Target, the chaperone modulator CbpM from Mycobacteriales (possibly one domain of it): MTTDETGSRRYVLAVRTTDASGYPLVEIDAIATDSGLHPDLVVRLIALGAVEAAGGTRSAPLFPADTAARLARIVRLRRDLGLNYAGALLATDLLSRIEALEDILEGLDALPARPASPARPTSSVGIVIRRRR

Binder, an 84-residue minibinder, starting design: SLSEEDFKELKEILKILKQMELYSKKKNSEDYKELRKRLQEKLAKILVKSNLDIEELEKFFDFDNEDGKEFFEKIKKKKEEKNQ

Predicted starting complex, target first:
């Protein structure tokens, strides 16, 4: 830790290499390989706002693991529907929002619908399951 | 804000798109062409119901692409019929 304590103080920023769930972030070369897109197109799509860097450094940015699939979808929408890049970006963003909502709804279905009542369990199986952790 | 019907249509669009992604190496197949047609029909339904007018929608299509021109014209015709 340096001796500077203000906003001008020098500090070491942690380089993020994983997302919030612990999955590795990916570099542009991996995105190009996995999407089948030329690296120049990947860079151009990033510059157009198709995805934002989630980690890495300015010179070596890292992106979410699903970036290759996202960029491939953008290109597919453009080619198959005749959208321009602005239209394909918008459509992909909307579809990604729907996917996220579906994931949230699935998570809600996995939560207990109600708190466990003080019902009289007929066996210890439920109690053992709850105390496994 | 999304209506319940619009949300269902977007989910169907996602399903079709994921199916087309499985056929990426078989783009000339009748199954792929059918999925593409269904995708266009469902997206058109949403765009026709939207508050976007034809001039706003025009900004998202590639008119150098023949499929894009044809798809846009279908949407335009349906919006004009809705306004009559």
């Amino acid at each position: 830790m340096t001796t500077d304590e203000t906003g001008s103080r020098r500090y070491v920023l942690a380089v993020r290499t994983t997302d919030a769930s612990g999955y590795p972030l990916v570099e542009i070369d991996a995105i190009a390989t996995d999407s089948g897109l030329h690296p120049d197109l990947v860079v151009r799509l990033i510059a157009l706002g198709a995805v934002e860097a989630a980690g890495g450094t300015r010179s070596a940015p890292l992106f979410p693991a699903d970036t290759a699939a996202r960029l491939a979808r953008i290109v597919r929408l453009r080619r198959d529907l005749g959208l321009n890049y602005a239209g394909a970006l918008l459509a992909t963003d909307l579809l990604s929002r729907i996917e996220a909502l579906e994931d949230i709804l699935e998570g809600l279905d996995a939560l207990p619908a109600r708190p466990a009542s003080p019902a009289r369990p007929t066996s210890s199986v439920g109690i053992v399951i709850r105390r496994r952790r | 804000s999304l209506s319940e019907e619009d949300f269902k249509e977007l989910k169907e669009i996602l399903k079709i798109l994921k199916q087309m992604e499985l056929y990426s190496k078989k783009k000339n197949s009748e199954d792929y062409k059918e999925l593409r047609k269904r995708l266009q029909e469902k997206l058109a339904k949403i765009l026709v119901k939207s508050n976007l007018d034809i001039e706003e929608l025009e900004k998202f299509f590639d008119f150098d692409n023949e499929d894009g021109k044809e798809f846009f014209e279908k949407i335009k015709k349906k919006k004009e019929e809705k306004n009559q």

The site on the target is mostly helical. One stretch, R73 to L81, carries four arginines (R73, R76, R78, R79) and ends in D80 and L81. A loop of G82, L83 and N84 leads to A86, G87 and L90. A further helical stretch offers L95, I98, L101 and L105 as greasy surface, with the acids E99 and E102 among them. In the starting design, binder helix 1 covers the L95 to E102 stretch and reaches the arginines, helix 2 meets D80 and L81, and helix 3 with the loop after it sits around N84.

Every substitution below is in the binder and is made on the working design, the best so far. Structures and outcomes alike are computed, not measured in a laboratory.

## Step 1: L14I

L14 sits mid-helix 1 and packs against the target's L95, I98 and E99. The substitution keeps a greasy side chain of the same size but moves the branch point.

Flag on L14I: possible no-op for affinity. The working design stays as it was.

I14 still packs on I98 and E99 but loses L95. The likely reason for the small effect is that the side chain remains hydrophobic against a hydrophobic patch.

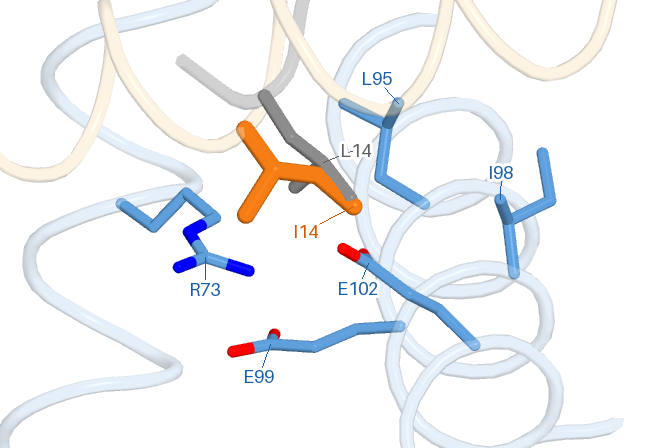
Close-up of L14I, with target residues R73, L95, I98, E99 and E102. Here and below, any dashes link polar atoms that lie close in one sampled model; the description keeps to bonds found in a majority of the models.

## Step 2: I13W and F61L

I13, on helix 1, packs on the target's L95. F61, in the loop after helix 3, packs on L83, and its backbone hydrogen-bonds to N84. Here a much larger aromatic replaces the first, and a smaller, non-aromatic side chain the second.

Computationally, the binder carrying both binds far less favorably than the working design, which is kept.

Neither new residue has a pose that can be trusted, so there are no contacts to read. The bulk of W13 or the lost ring at 61 could be responsible; the pair can't be separated.

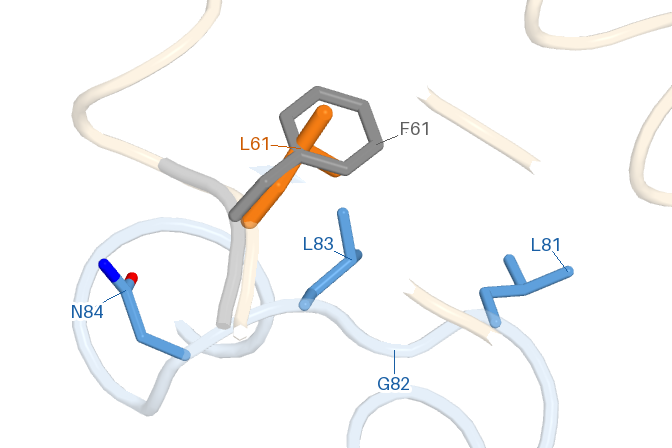
Close-up of F61L, the variant laid onto the earlier design's pose, with target residues L81, G82, L83 and N84.

## Step 3: K11H and S24D

K11, on helix 1, lies against the target's E102. S24, in the loop after that helix, makes only slight contact with R76. The substitutions put a histidine by the acid and an acid by the arginine.

Together they leave the predicted hold on the target about as it was, and neither is carried forward.

H11 hydrogen-bonds to E102 while still packing on it, and D24 forms a salt bridge with R76. Both contacts make chemical sense, yet the prediction shows no net benefit, perhaps because polar contacts at an exposed edge often add little.

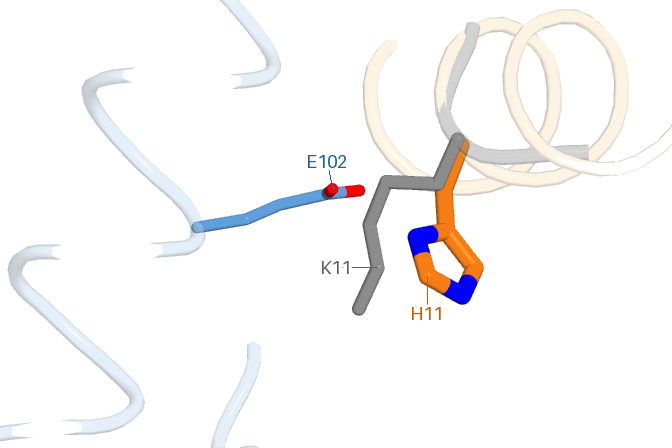
Close-up of K11H, the old binder laid onto the new pose, with target residue E102.

## Step 4: F61Y

F61 is tested alone, still packing on the target's L83 with its backbone bonded to N84. Tyrosine keeps the ring and adds a hydroxyl.

As long as F61Y is included, the binder is expected to underperform the working design, which stands.

Y61 packs on G82 and L83, but the backbone hydrogen bond to N84 is gone. Elsewhere, Q40 gains a hydrogen bond to the backbone of D80, and L43 packs on L81. A plausible reading is that the added polar group disturbs a snug fit.

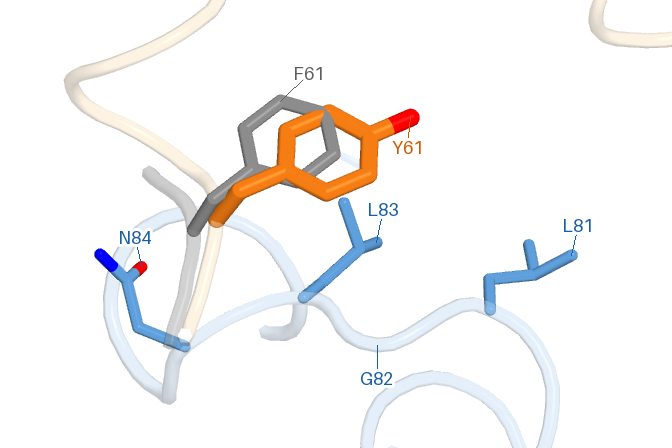
Close-up of F61Y, with target residues L81, G82, L83 and N84.

## Step 5: K18R and D67I

K18, on helix 1, makes a salt bridge with the target's E99. D67, on helix 4, comes only marginally near L81. One substitution keeps the positive charge in a larger group; the other trades an acid for a greasy side chain.

The interface score for the pair is likely better than that of the working design, and both are carried forward.

R18 now bridges E99 and E102, and I67 packs on D80 and L81. Arginine suits a pair of acids, and isoleucine suits a leucine, so either or both may contribute. There is some reshuffling: F7 loses I98, for example, while L43 gains L81.

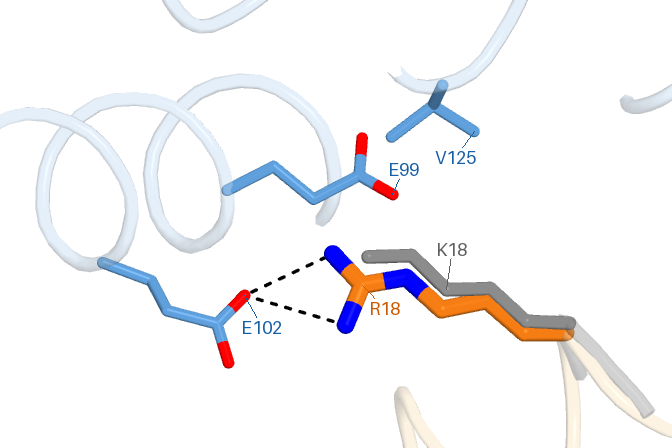
Close-up of K18R, the old binder laid onto the new pose, with target residues E99, E102 and V125.

## Step 6: L14M and L22N

L14 again packs on the target's L95, I98 and E99. L22, near the end of helix 1, has no steady target contact. The first becomes a longer, more flexible hydrophobic, the second a polar residue.

Flag on L14M with L22N: possible no-op for affinity. The working design is unchanged.

M14 keeps all three contacts and adds E102; N22 still touches nothing steadily. Position 14 again seems to accept a different greasy shape.

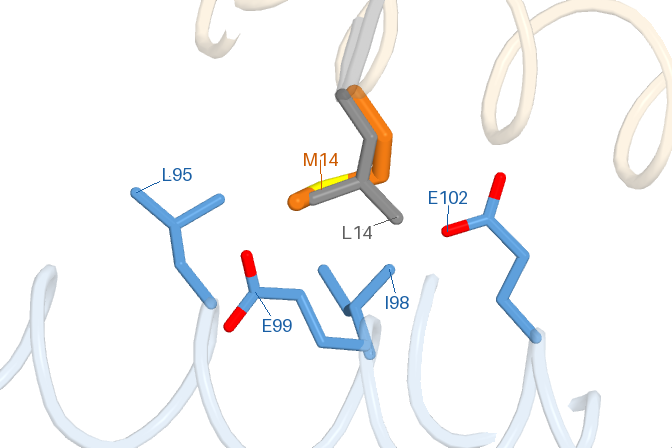
Close-up of L14M, the old binder laid onto the new pose, with target residues L95, I98, E99 and E102.

## Step 7: L43M and D62E

L43, on helix 2, packs on the target's L81. D62, in the loop after helix 3, shares a backbone-to-backbone hydrogen bond with G82 and packs on N84. Both substitutions are conservative: one greasy residue for another, and an acid lengthened by one carbon.

Computationally, this binder compares unfavorably with the working design, which is retained.

M43 still packs on L81. E62 keeps its earlier contacts and even gains a salt bridge with R78. The contacts don't explain the loss, nor say which substitution causes it.

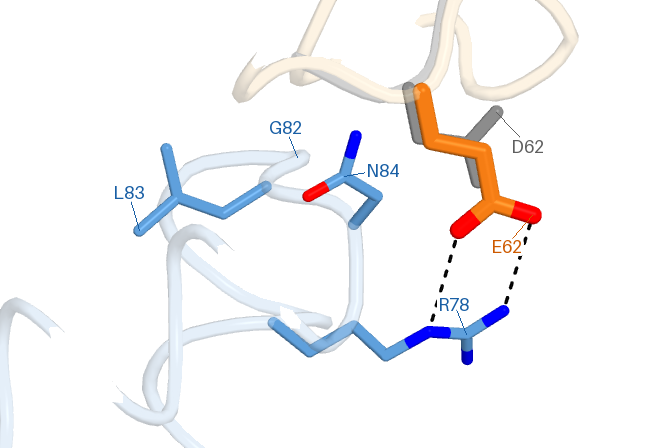
Close-up of D62E, with target residues R78, G82, L83 and N84.

## Step 8: L14V and D62T

The same L14 contacts (L95, I98, E99) and D62 contacts (G82, N84) are at stake. Valine is shorter than leucine; threonine removes the acid's charge.

The pair leaves the predicted hold on the target about as it was, so neither is kept.

V14 packs on I98 and E99 but not L95. T62 keeps the backbone bond to G82, adds a side-chain hydrogen bond to that residue's backbone, and packs on L83 and N84. R18 loses its bridge to E102, and N65 its packing on G82. Gains and losses may simply balance.

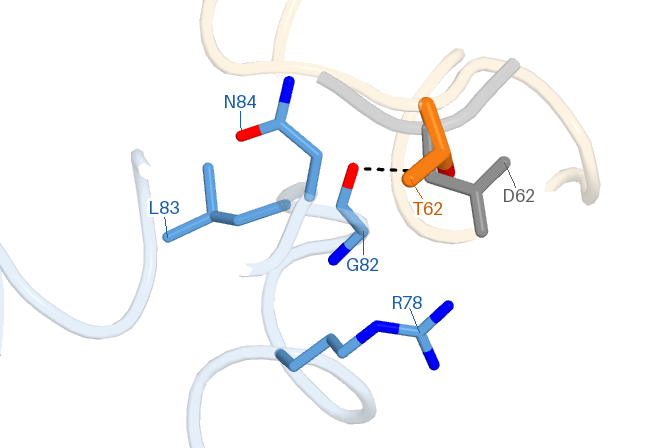
Close-up of D62T, with target residues R78, G82, L83 and N84.

## Step 9: F60M and I67V

F60, on helix 3, packs on the target's A86, G87 and L90 and pairs backbone to backbone with N84. I67 packs on D80 and L81. Both are replaced by other hydrophobics, one without a ring and one shorter.

As long as both are included, the binder is predicted to underperform the working design, which carries on unaltered.

M60 keeps the backbone bond, G87 and L90 but loses A86; V67 keeps only L81. Reduced greasy contact at either position could account for the drop.

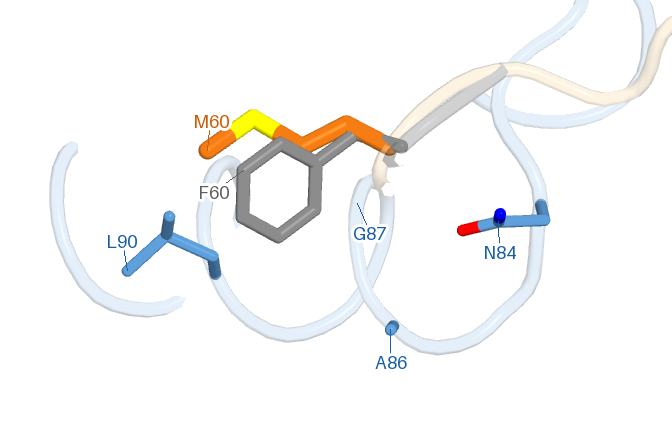
Close-up of F60M, with target residues N84, A86, G87 and L90.

## Step 10: L22E and N65D

L22 has no steady target contact. N65, in the loop before helix 4, hydrogen-bonds through its side chain to the backbone of the target's R78 and packs on G82. Both positions become acidic.

The interface score is likely equal to that of the working design, and nothing is carried forward.

E22 remains without steady contact. D65 keeps G82 but loses the bond to R78's backbone, and K27 and Y32 each lose a contact with R79. Why these losses cost so little isn't clear from the contacts.

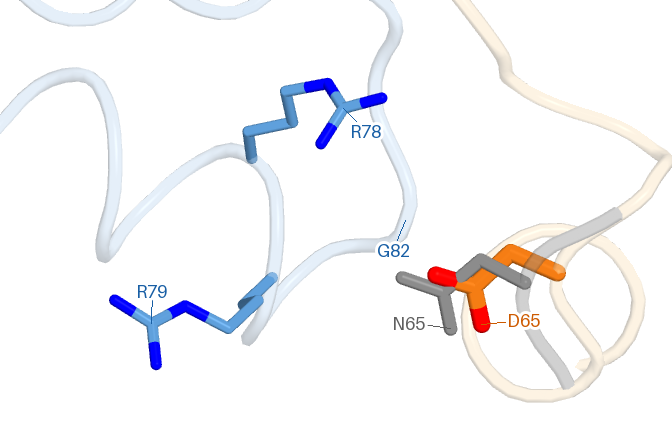
Close-up of N65D, with target residues R78, R79 and G82.

## Step 11: F60N

F60 is tested alone, with its packing on the target's A86, G87 and L90 and its backbone pairing with N84. Asparagine is small and polar.

Flag on F60N: possible large affinity loss. The working design keeps F60.

No reliable pose emerges for N60. Losing a large hydrophobic ring against A86 and L90 is the likely cause.

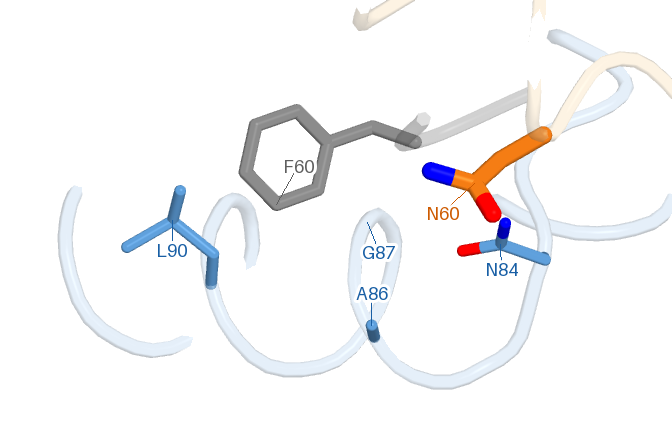
Close-up of F60N, the variant laid onto the earlier design's pose, with target residues N84, A86, G87 and L90.

## Step 12: L14E

L14 packs on the target's L95, I98 and E99, and now a negatively charged side chain takes its place.

Computationally, the binder carrying L14E binds unfavorably compared with the working design, and L14 is kept.

The pose shifts. E14 lies near E102, like charge to like, and R18 loses its bridges to both E99 and E102. K11 does gain a salt bridge with E102. An acid fits poorly here, probably because the surroundings are greasy and already negative.

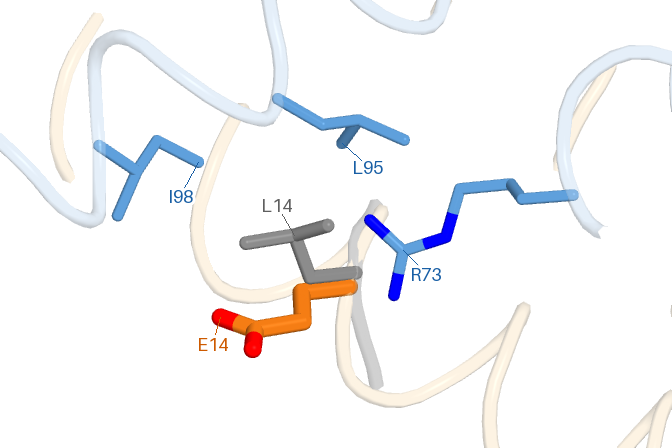
Close-up of L14E, the old binder laid onto the new pose, with target residues R73, L95 and I98.

## Step 13: D6M and L43I

D6, near the start of helix 1, has no steady target contact. L43 packs on the target's L81. The first changes from acid to hydrophobic; the second only moves its branch point.

Together they leave the predicted hold on the target tighter, and both join the working design.

M6 still has no steady contact, and I43 packs on L81 as before. F7 regains I98, while E21 loses a salt bridge with R76. These mixed changes don't settle the cause or divide the credit.

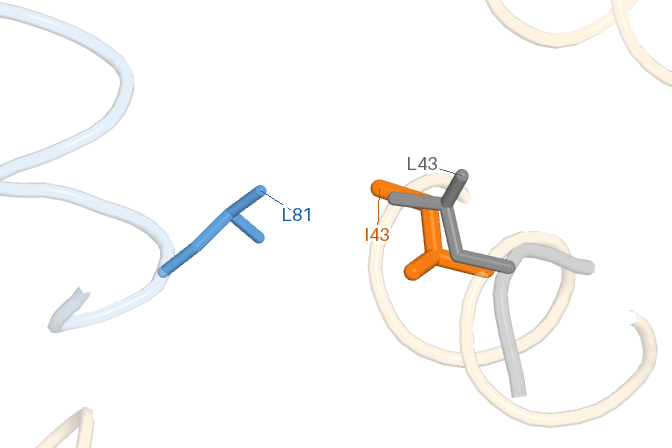
Close-up of L43I, with target residue L81.

## Step 14: F7A and L47F

F7, on helix 1, packs on the target's I98, L101 and L105. L47, on helix 2, has no steady target contact. One substitution strips away a ring, the other adds one.

As long as both are included, the binder is expected to fall far behind the working design, which stays in place.

A7 scarcely reaches I98 and loses both leucines; F47 gains no steady contact. The lost greasy surface at 7 is the likelier reason, though L47F isn't ruled out.

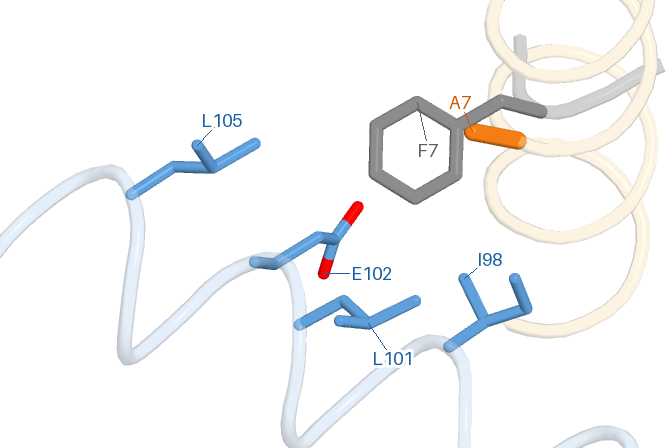
Close-up of F7A, with target residues I98, L101, E102 and L105.

## Step 15: K25G

K25 lies in the loop after helix 1, without steady target contact. Glycine removes its whole side chain and its charge.

The interface score for K25G is likely better than that of the working design, and the substitution is carried forward.

G25 touches nothing steadily either. Y32 loses a hydrogen bond to R79, Q40 one to the backbone of D80, and I43 its packing on L81. The contacts therefore don't explain the gain.

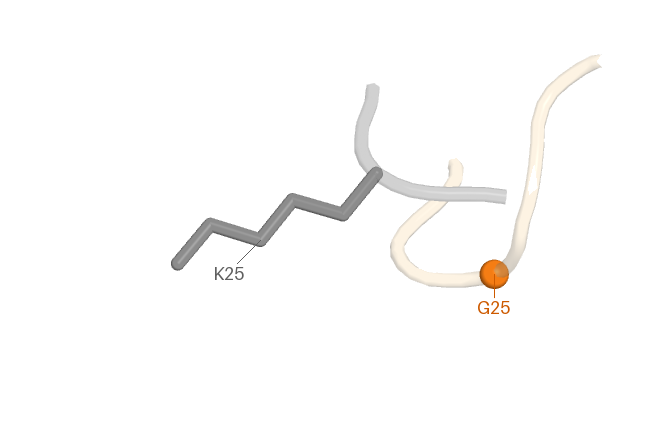
Close-up of K25G, the old binder laid onto the new pose, with no target residue close enough to be drawn.

## Step 16: F60N

The substitution from step 11 returns on the updated working design, where F60 again packs on the target's A86, G87 and L90 and pairs with N84.

Flag on F60N: possible no-op for affinity this time. F60 stays.

N60 now has a readable pose, keeping the backbone bond and G87 but losing A86 and L90. Q40, I43 and I67 gain contacts around D80 and L81, which may compensate. Why the two backgrounds differ so much remains unexplained.

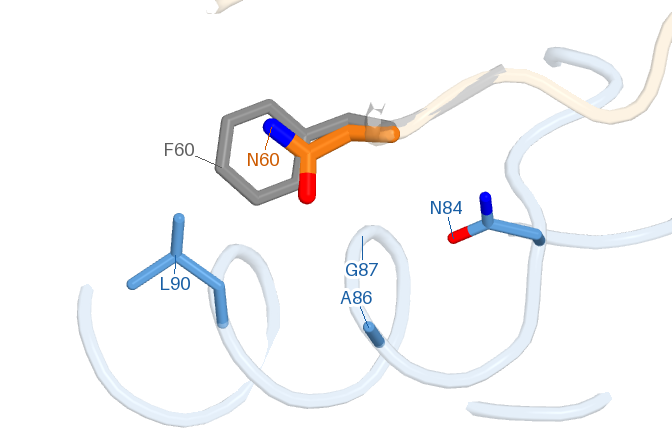
Close-up of F60N, with target residues N84, A86, G87 and L90.

## Where the design ends

The best design is the one reached at step 15, carrying D6M, K18R, K25G, L43I and D67I. It is predicted to be far better than the start.

Final design: SLSEEMFKELKEILKILRQMELYSGKKNSEDYKELRKRLQEKIAKILVKSNLDIEELEKFFDFDNEIGKEFFEKIKKKKEEKNQ

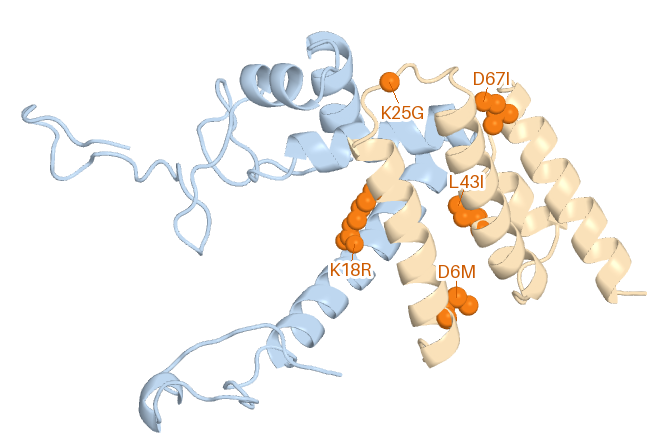
The whole final complex, target pale blue and binder pale orange, with the side chains that differ from the start as orange spheres.

## What this target wants from a binder

The predictions favor a greasy face on helix 1 against the target's L95, I98, L101 and L105. Position 7 appears to need a large hydrophobic such as phenylalanine, though its alanine test came with L47F. Position 14 tolerates leucine, isoleucine, methionine or valine, but not glutamate.

Beside that face, a positive side chain at 18 suits E99 and E102. Arginine is the better-supported choice, with the caveat that it arrived together with D67I.

Around the N84 loop, phenylalanine at 61 is favored; even tyrosine is predicted to cost affinity. Phenylalanine at 60 is the safer choice, but its importance depends on the background. Position 62 isn't shown to need an acid, since threonine is tolerated alongside L14V.

Near L81, hydrophobics at 43 and 67 fit, with isoleucine present at both in the final design. Their separate contributions are unproven.

What to avoid is an acid within the greasy face, or the loss of bulk at its edge. Two cautions remain: an added salt bridge doesn't guarantee a better prediction, and a residue that touches nothing, such as K25, can still matter.